A tyrosine, set among acidic side chains on a stretch of β-strands, marks the binding site on this target, a bacterial DUF2283 domain-containing protein.

Target sequence: MKIKYFEDTDTALLEFSERPVFETREINENIYLDLDVKGNLIGMTIEHALSQANINEVSFQQISRQTA

Starting minibinder, 89 residues: SLEPDVGRIKRIIKLKIKRINRLMAEIDPKKDEKVIKEAKELASEAKNLVEKFKKDKFASLEERKKKLNEAHERLSEGQSLLKEVLASQ

Structure prediction before any mutation:
């Protein structure tokens, strides 16, 4: 997963896959999803990113399955 | 400036044109004729740039990308203005 921040336009690009984009779908005026032909998520564009998310902090946490 | 790739920008421009058309349909045209006219002109210009991108053999790739990005930014400003008008109605 790659995250690119374009400082001059305050736009964040999240890249989840390198597969071809079939369709881009608007969630709202600031959030766009790139989908492949099967509807799987390829990428995400977030405009006005500083007001939408804390783009300066990224963390990854893997939650383990609990055994009963 | 740093910018997303051309394919992504073209797809987003098409969606913003659709959103601008939806916003204009909610505005009373008798009260905000100037804003409606300007938004239509911005949408028409951006649509032409997207449609002509691969066909414009007289402009450099860099020039075409610059115009496309400028059109995208103007669409974003127009969208914000239309939203402000709707919020005031």
């Amino acid at each position: 997963m790659k995250i690119k921040y374009f400082e001059d336009t305050d736009t964040a690009l999240l890249e989840f896959s390198e597969r071809p984009v079939f369709e881009t779908r608007e969630i709202n005026e600031n959030i766009y999803l790139d989908l492949d032909v099967k509807g799987n998520l390829i990428g995400m564009t977030i405009e006005h990113a500083l007001s939408q998310a804390n783009i300066n902090e990224v963390s990854f946490q893997q939650i383990s399955r609990q055994t009963a | 400036s740093l910018e997303p790739d051309v394919g992504r920008i073209k797809r987003i421009i098409k969606l913003k044109i659709k959103r601008i058309n939806r916003l204009m349909a909610e505005i009373d045209p008798k009260k905000d004729e100037k804003v409606i006219k300007e938004a239509k002109e911005l949408a028409s210009e951006a649509k032409n740039l997207v449609e002509k991108f691969k066909k414009d053999k007289f402009a450099s790739l860099e020039e075409r990308k610059k115009k496309l990005n400028e059109a995208h930014e103007r669409l974003s400003e127009g969208q914000s203005l239309l939203k402000e008008v709707l919020a005031s109605q």

The binder lays helix 1 across that tyrosine, target Y32, while helix 3 reaches target E29 and E47. Each round edits the baseline, meaning the best design so far. All structures, and all verdicts on whether an edit strengthens, weakens or maintains binding, come from computation and not from measurement.

## Round 1: I12->L

Binder I12, on helix 1, rests against target Y32 and T45. Can its isomer leucine do the same job?

Result: Computed binding goes down sharply, and the variant cannot be placed reliably on the target. The two side chains are similarly hydrophobic, so shape probably matters here, with isoleucine branching closer to the backbone.

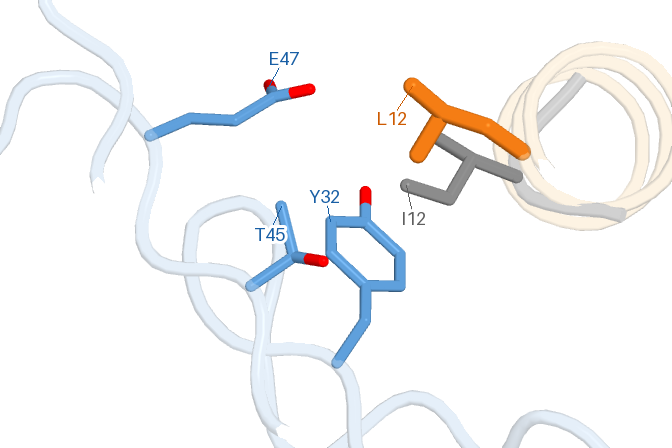
I12->L laid onto the baseline's pose, with the old side chain in gray, the new one in orange, and target Y32, T45 and E47 in blue. The close-ups each come from a single predicted structure, whose polar contacts are dashed; some don't hold up in repeat predictions, and the text doesn't count them.

## Round 2: E3->I and R19->K

On helix 1, binder E3 grazes target F6, while binder R19 lies against target E26 and E29 and forms a salt bridge with E26. What happens with isoleucine at 3 and lysine at 19?

Result: The pair is predicted to be harmful, and the binding mode becomes uncertain. Lysine keeps the charge but may miss the reach and broad hydrogen bonding of arginine, though either edit could be responsible.

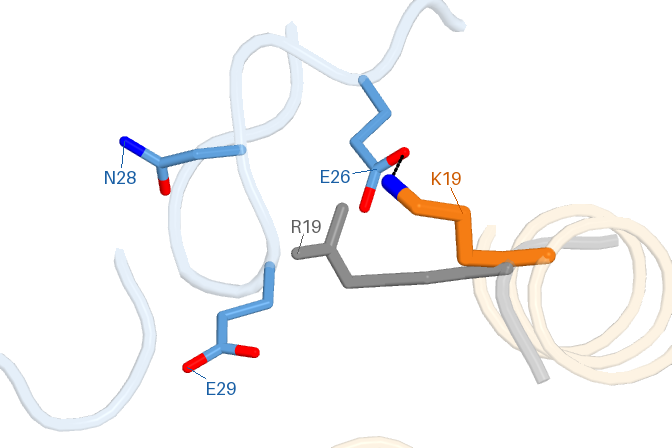
R19->K beside target E26, N28 and E29.

## Round 3: K83->E

Binder K83, on helix 3, leans on target E29 and pairs with its charge. What does reversing the lysine's charge do?

Result: Computed binding goes down, with no dependable model of the complex. The likely cause is that an attraction gives way to repulsion between carboxylates.

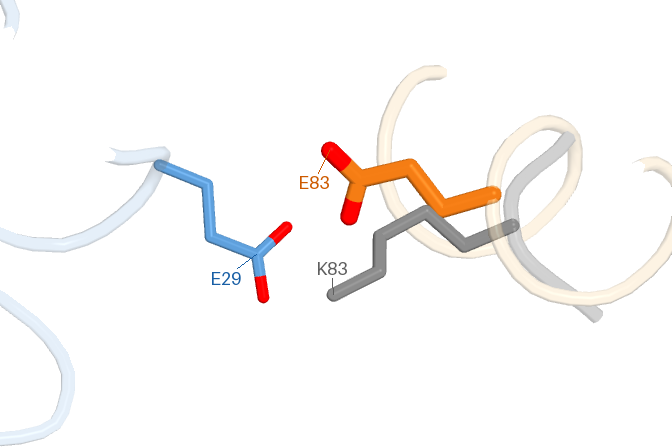
K83->E beside target E29.

## Round 4: R8->N

Binder R8, on helix 1, touches target L13 and makes a salt bridge with target D34. How does a short, neutral asparagine fare?

Result: The edit is predicted to be very harmful, and no clear pose emerges. Asparagine presumably lacks both the length to cover L13 and the charge to attract D34.

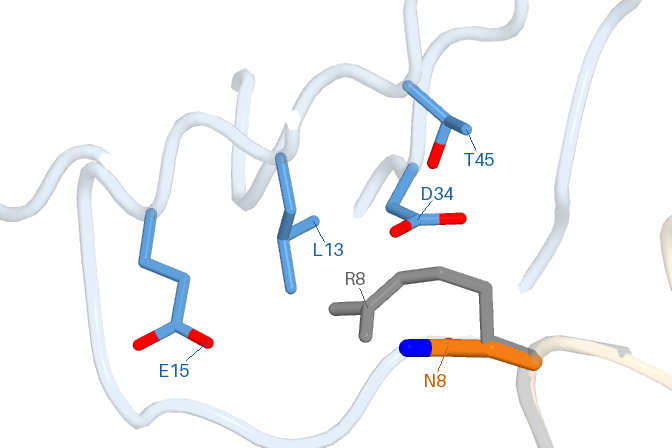
R8->N laid onto the baseline's pose, with target L13, E15, D34 and T45.

## Round 5: I12->N

Asparagine is polar and somewhat smaller than isoleucine. Does it suit the place that binder I12 occupies against target Y32 and T45?

Result: Computed binding falls steeply, leaving the new contacts unknown. An amide there would probably give up hydrogen bonds to water without finding good replacements.

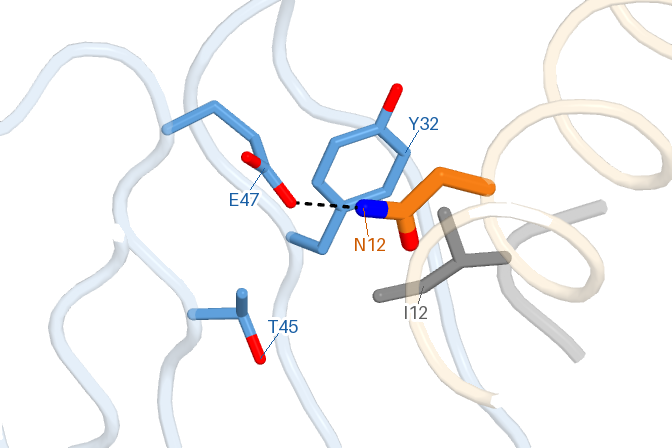
I12->N near target Y32, T45 and E47.

## Round 6: P4->N

Binder P4, near the start of helix 1, sits against the ring of target F6. What follows when it becomes asparagine?

Result: The edit is predicted to be helpful and joins the baseline. N4 makes no lasting contact with the target, and binder K16 stops touching target Y32, so the contacts do not explain the gain.

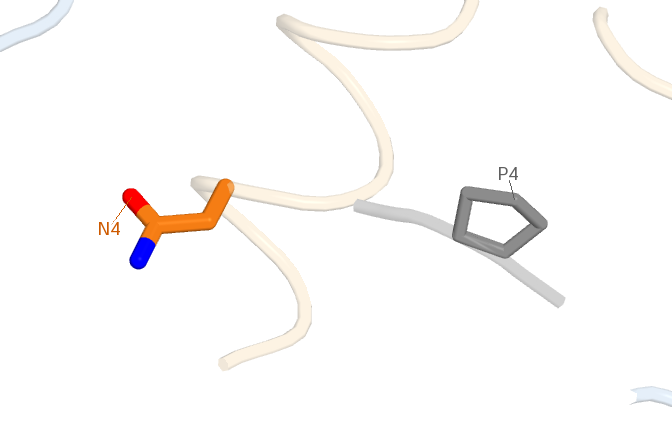
P4->N with the old binder laid onto the new pose and no target residue near enough to draw.

## Round 7: R11->S

Binder R11, on helix 1, lies along target V21 and T24, hydrogen bonds to T24 and forms a salt bridge with target D34. Can serine's hydroxyl stand in?

Result: Computed binding goes far down, and the binder has no well-defined position. Serine is probably too short to span these partners, and it offers D34 no charge.

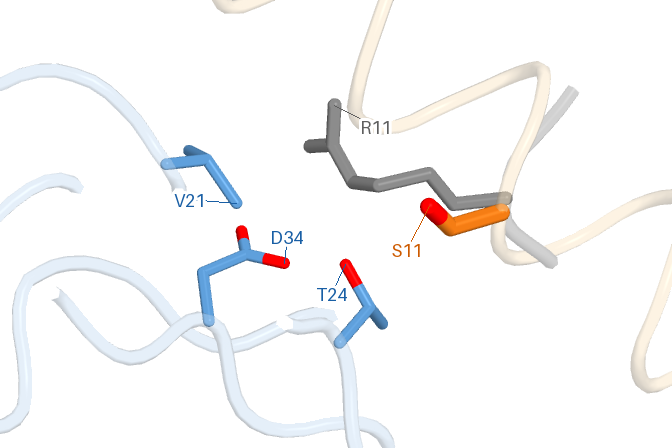
R11->S with target V21, T24 and D34.

## Round 8: I12->E and Q79->S

Binder I12 contacts target Y32 and T45, and binder Q79, on helix 3, hydrogen bonds to target E29. What comes of glutamate at 12 and serine at 79?

Result: Together they are predicted to be very harmful, and they yield no trustworthy pose. Burying a charge at 12 is a plausible cause, but its effect cannot be separated from that of shortening residue 79.

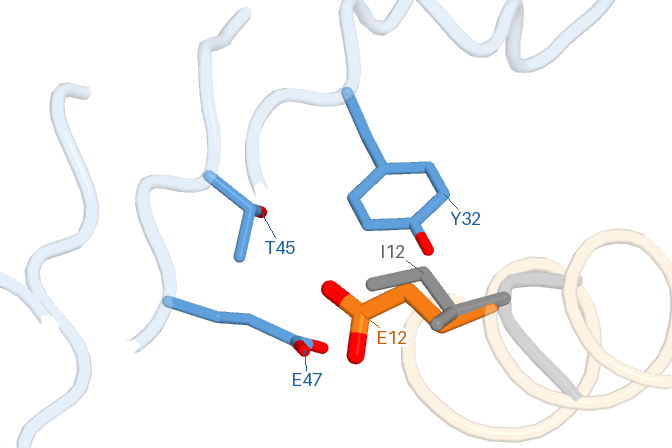
I12->E laid onto the baseline's pose, with target Y32, T45 and E47.

## Round 9: L15->E and Q79->I

In the baseline, binder L15 on helix 1 touches target T24 and Y32, and binder Q79 still hydrogen bonds to target E29. What if the first turns acidic and the second hydrophobic?

Result: Computed binding goes up, and both edits are carried forward. Binder E15 keeps the contacts with T24 and Y32, I79 only brushes E29, and binder K16 returns to target Y32. Glutamate's methylene groups may preserve the packing while its charged tip stays in water, though neither edit can be credited alone.

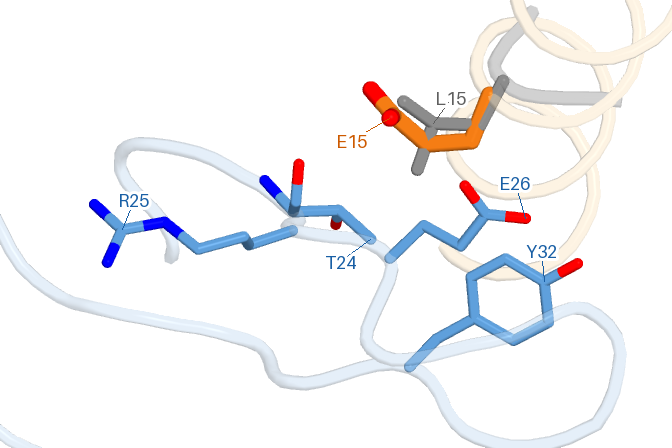
L15->E among target T24, R25, E26 and Y32.

## Round 10: R19->V

Binder R19 now lies against target E26 and E29 and forms salt bridges with both. How does a compact valine compare?

Result: A large drop in computed binding follows, with no reliable placement. Valine is short and uncharged, so it probably leaves these glutamates without a shared partner.

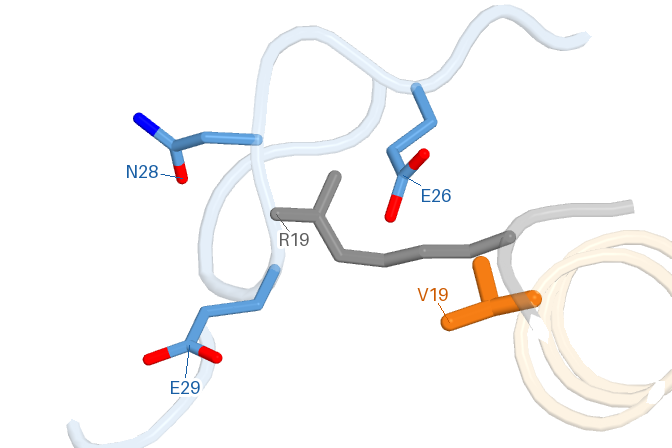
R19->V beside target E26, N28 and E29.

## Round 11: D5->K and E15->I

On helix 1, binder D5 touches target F6, and binder E15 touches target T24 and Y32. What is the effect of a positive charge at 5 and an isoleucine at 15?

Result: The combination is predicted to be very harmful, and its contacts cannot be read with confidence. Isoleucine may fit poorly at 15, or losing an aspartate near the helix's amino end may destabilize it. This round cannot tell these possibilities apart.

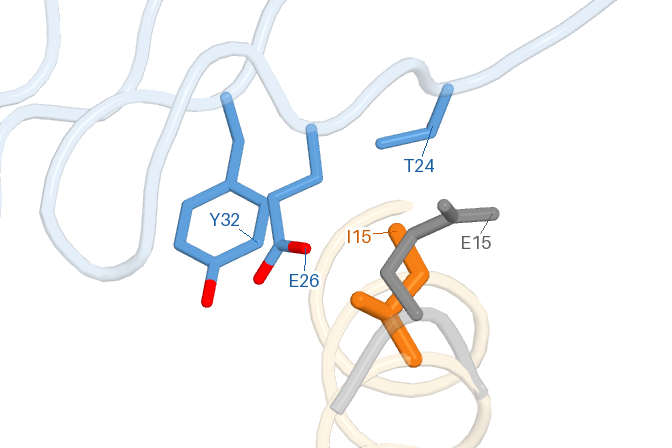
E15->I with target T24, E26 and Y32.

## Round 12: D32->A

Binder D32 sits in a loop and has no consistent contact with the target. Does trimming it to alanine matter?

Result: The edit is predicted to be harmless, with binding about level, and the baseline keeps D32. Alanine does not engage the target either, which likely explains the indifference.

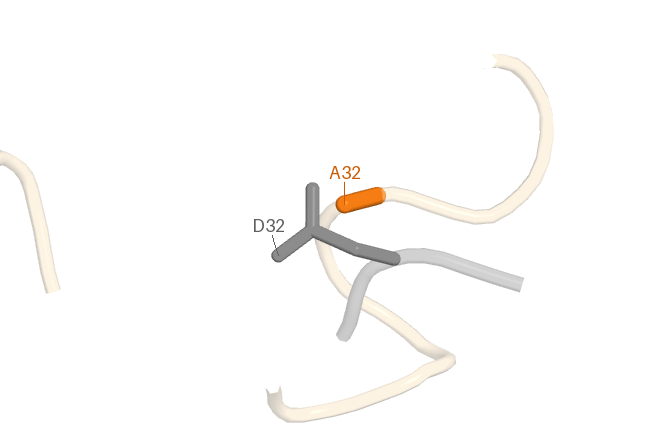
D32->A, with no target residue close enough to show.

## Round 13: R8->G and I12->E

Binder R8 now rests on target L13 without its earlier salt bridge, and binder I12 remains on target Y32 and T45. How does the design respond to glycine at 8 and glutamate at 12?

Result: Computed binding drops heavily, and no convincing complex forms in the model. Glycine removes a side chain and tends to loosen helices, while glutamate puts a charge against an aromatic ring, so both could contribute.

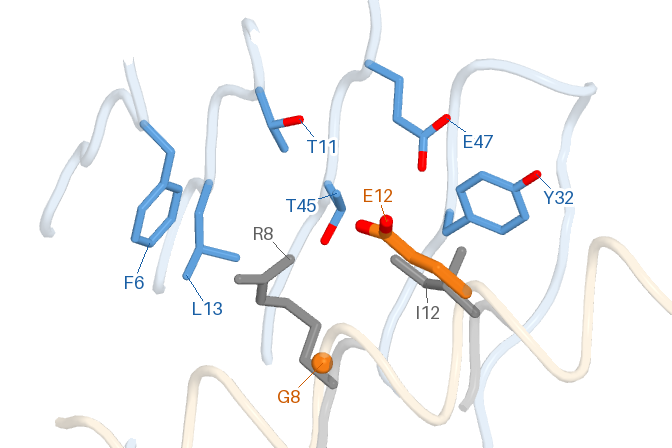
R8->G and I12->E laid onto the baseline's pose, with target F6, T11, L13, Y32, T45 and E47.

## Round 14: H72->N

Binder H72, on helix 3, hydrogen bonds to target E47. What changes when asparagine's amide replaces the ring?

Result: Computed binding goes up, and N72 enters the baseline. It keeps the hydrogen bond to E47. Elsewhere, binder N69 now meets target T9, and binder R19 loses its packing against target E29 but retains the salt bridge. A smaller hydrogen bond donor may let helix 3 settle more comfortably against the target.

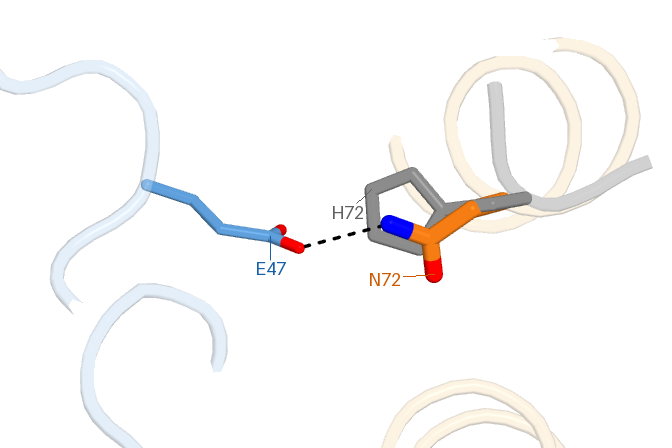
H72->N beside target E47.

## Round 15: I12->Q

Glutamine carries its amide on a longer stem than asparagine does. Can it take over from binder I12 against target Y32 and T45?

Result: The edit is predicted to be very harmful, even though Q12 still touches both residues. Binder E15 gains contact with target E26 and binder I79 with target E29, while binder R19 loses its salt bridge to E29. Contact alone appears insufficient when the side chain at 12 is polar, and the lost bridge may add to the cost.

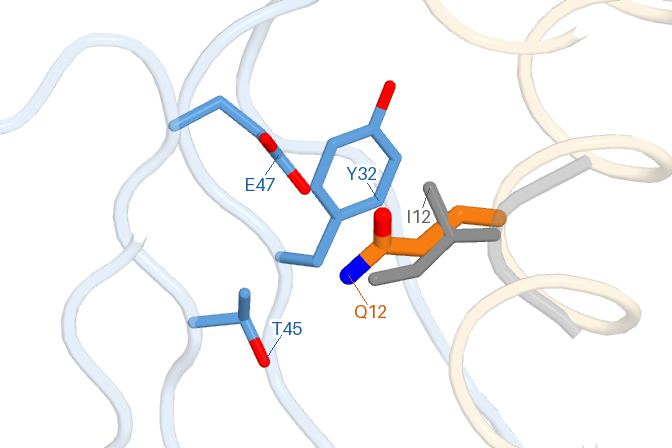
I12->Q with target Y32, T45 and E47.

## Round 16: I12->S

Serine needs much less room than isoleucine. What happens when it replaces binder I12 next to target Y32 and T45?

Result: Computed binding goes down by a wide margin, and the pose is unresolved. Serine probably leaves a gap where isoleucine supplies a fitted nonpolar surface.

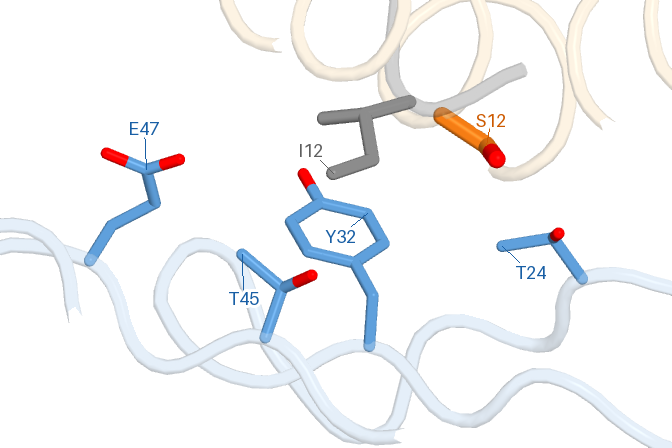
I12->S near target T24, Y32, T45 and E47.

## Round 17: R11->Q and S76->N

Binder R11 engages target V21, T24 and D34, while binder S76, on helix 3, only skims target E47 and H48. How do neutral amides serve at these positions?

Result: The pair is predicted to be very harmful, leaving the binder's placement in doubt. Loss of the salt bridge to D34 would agree with round 7, although N76 may share the blame.

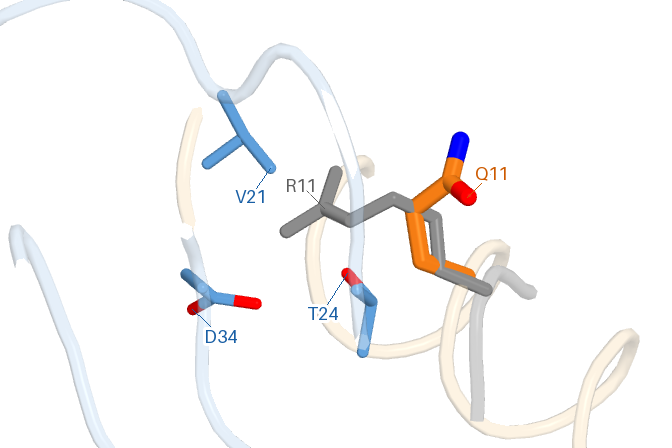
R11->Q with target V21, T24 and D34.

## What the predictions favor

The best design is the baseline from round 14, which carries P4->N, L15->E, H72->N and Q79->I. Its predicted binding is far better than that of the starting design, and its interface is modelled with confidence.

Final sequence: SLENDVGRIKRIIKEKIKRINRLMAEIDPKKDEKVIKEAKELASEAKNLVEKFKKDKFASLEERKKKLNEANERLSEGISLLKEVLASQ

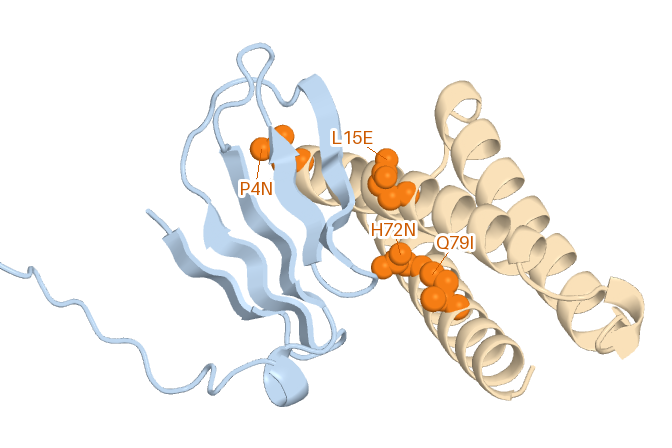
The whole final complex, with the target in pale blue, the binder in pale orange and the side chains that differ from the start as orange spheres.

The predictions favor isoleucine at binder position 12, against target Y32 and T45. Every replacement tried fares much worse, including leucine, which suggests a need for both nonpolar character and a particular shape.

Around it, they favor long, positively charged binder side chains: R8 on target L13, R11 across target V21, T24 and D34, R19 at target E26 and E29, and K83 at target E29. Binder K16 and R22 also form modelled salt bridges, to target E47 and E26 respectively, but no round tests them.

Elsewhere on the binder, asparagine is preferred at 72, where it hydrogen bonds to target E47, and at 4, for reasons the contacts do not reveal. E15 and I79 are favored as a pair, so this acidic site does not rule out every added negative charge. The changes to avoid, by these predictions, are reshaping position 12 or making it polar, trading the arginines at 8, 11 or 19 for short neutral residues, and placing an acid at 83 opposite target E29.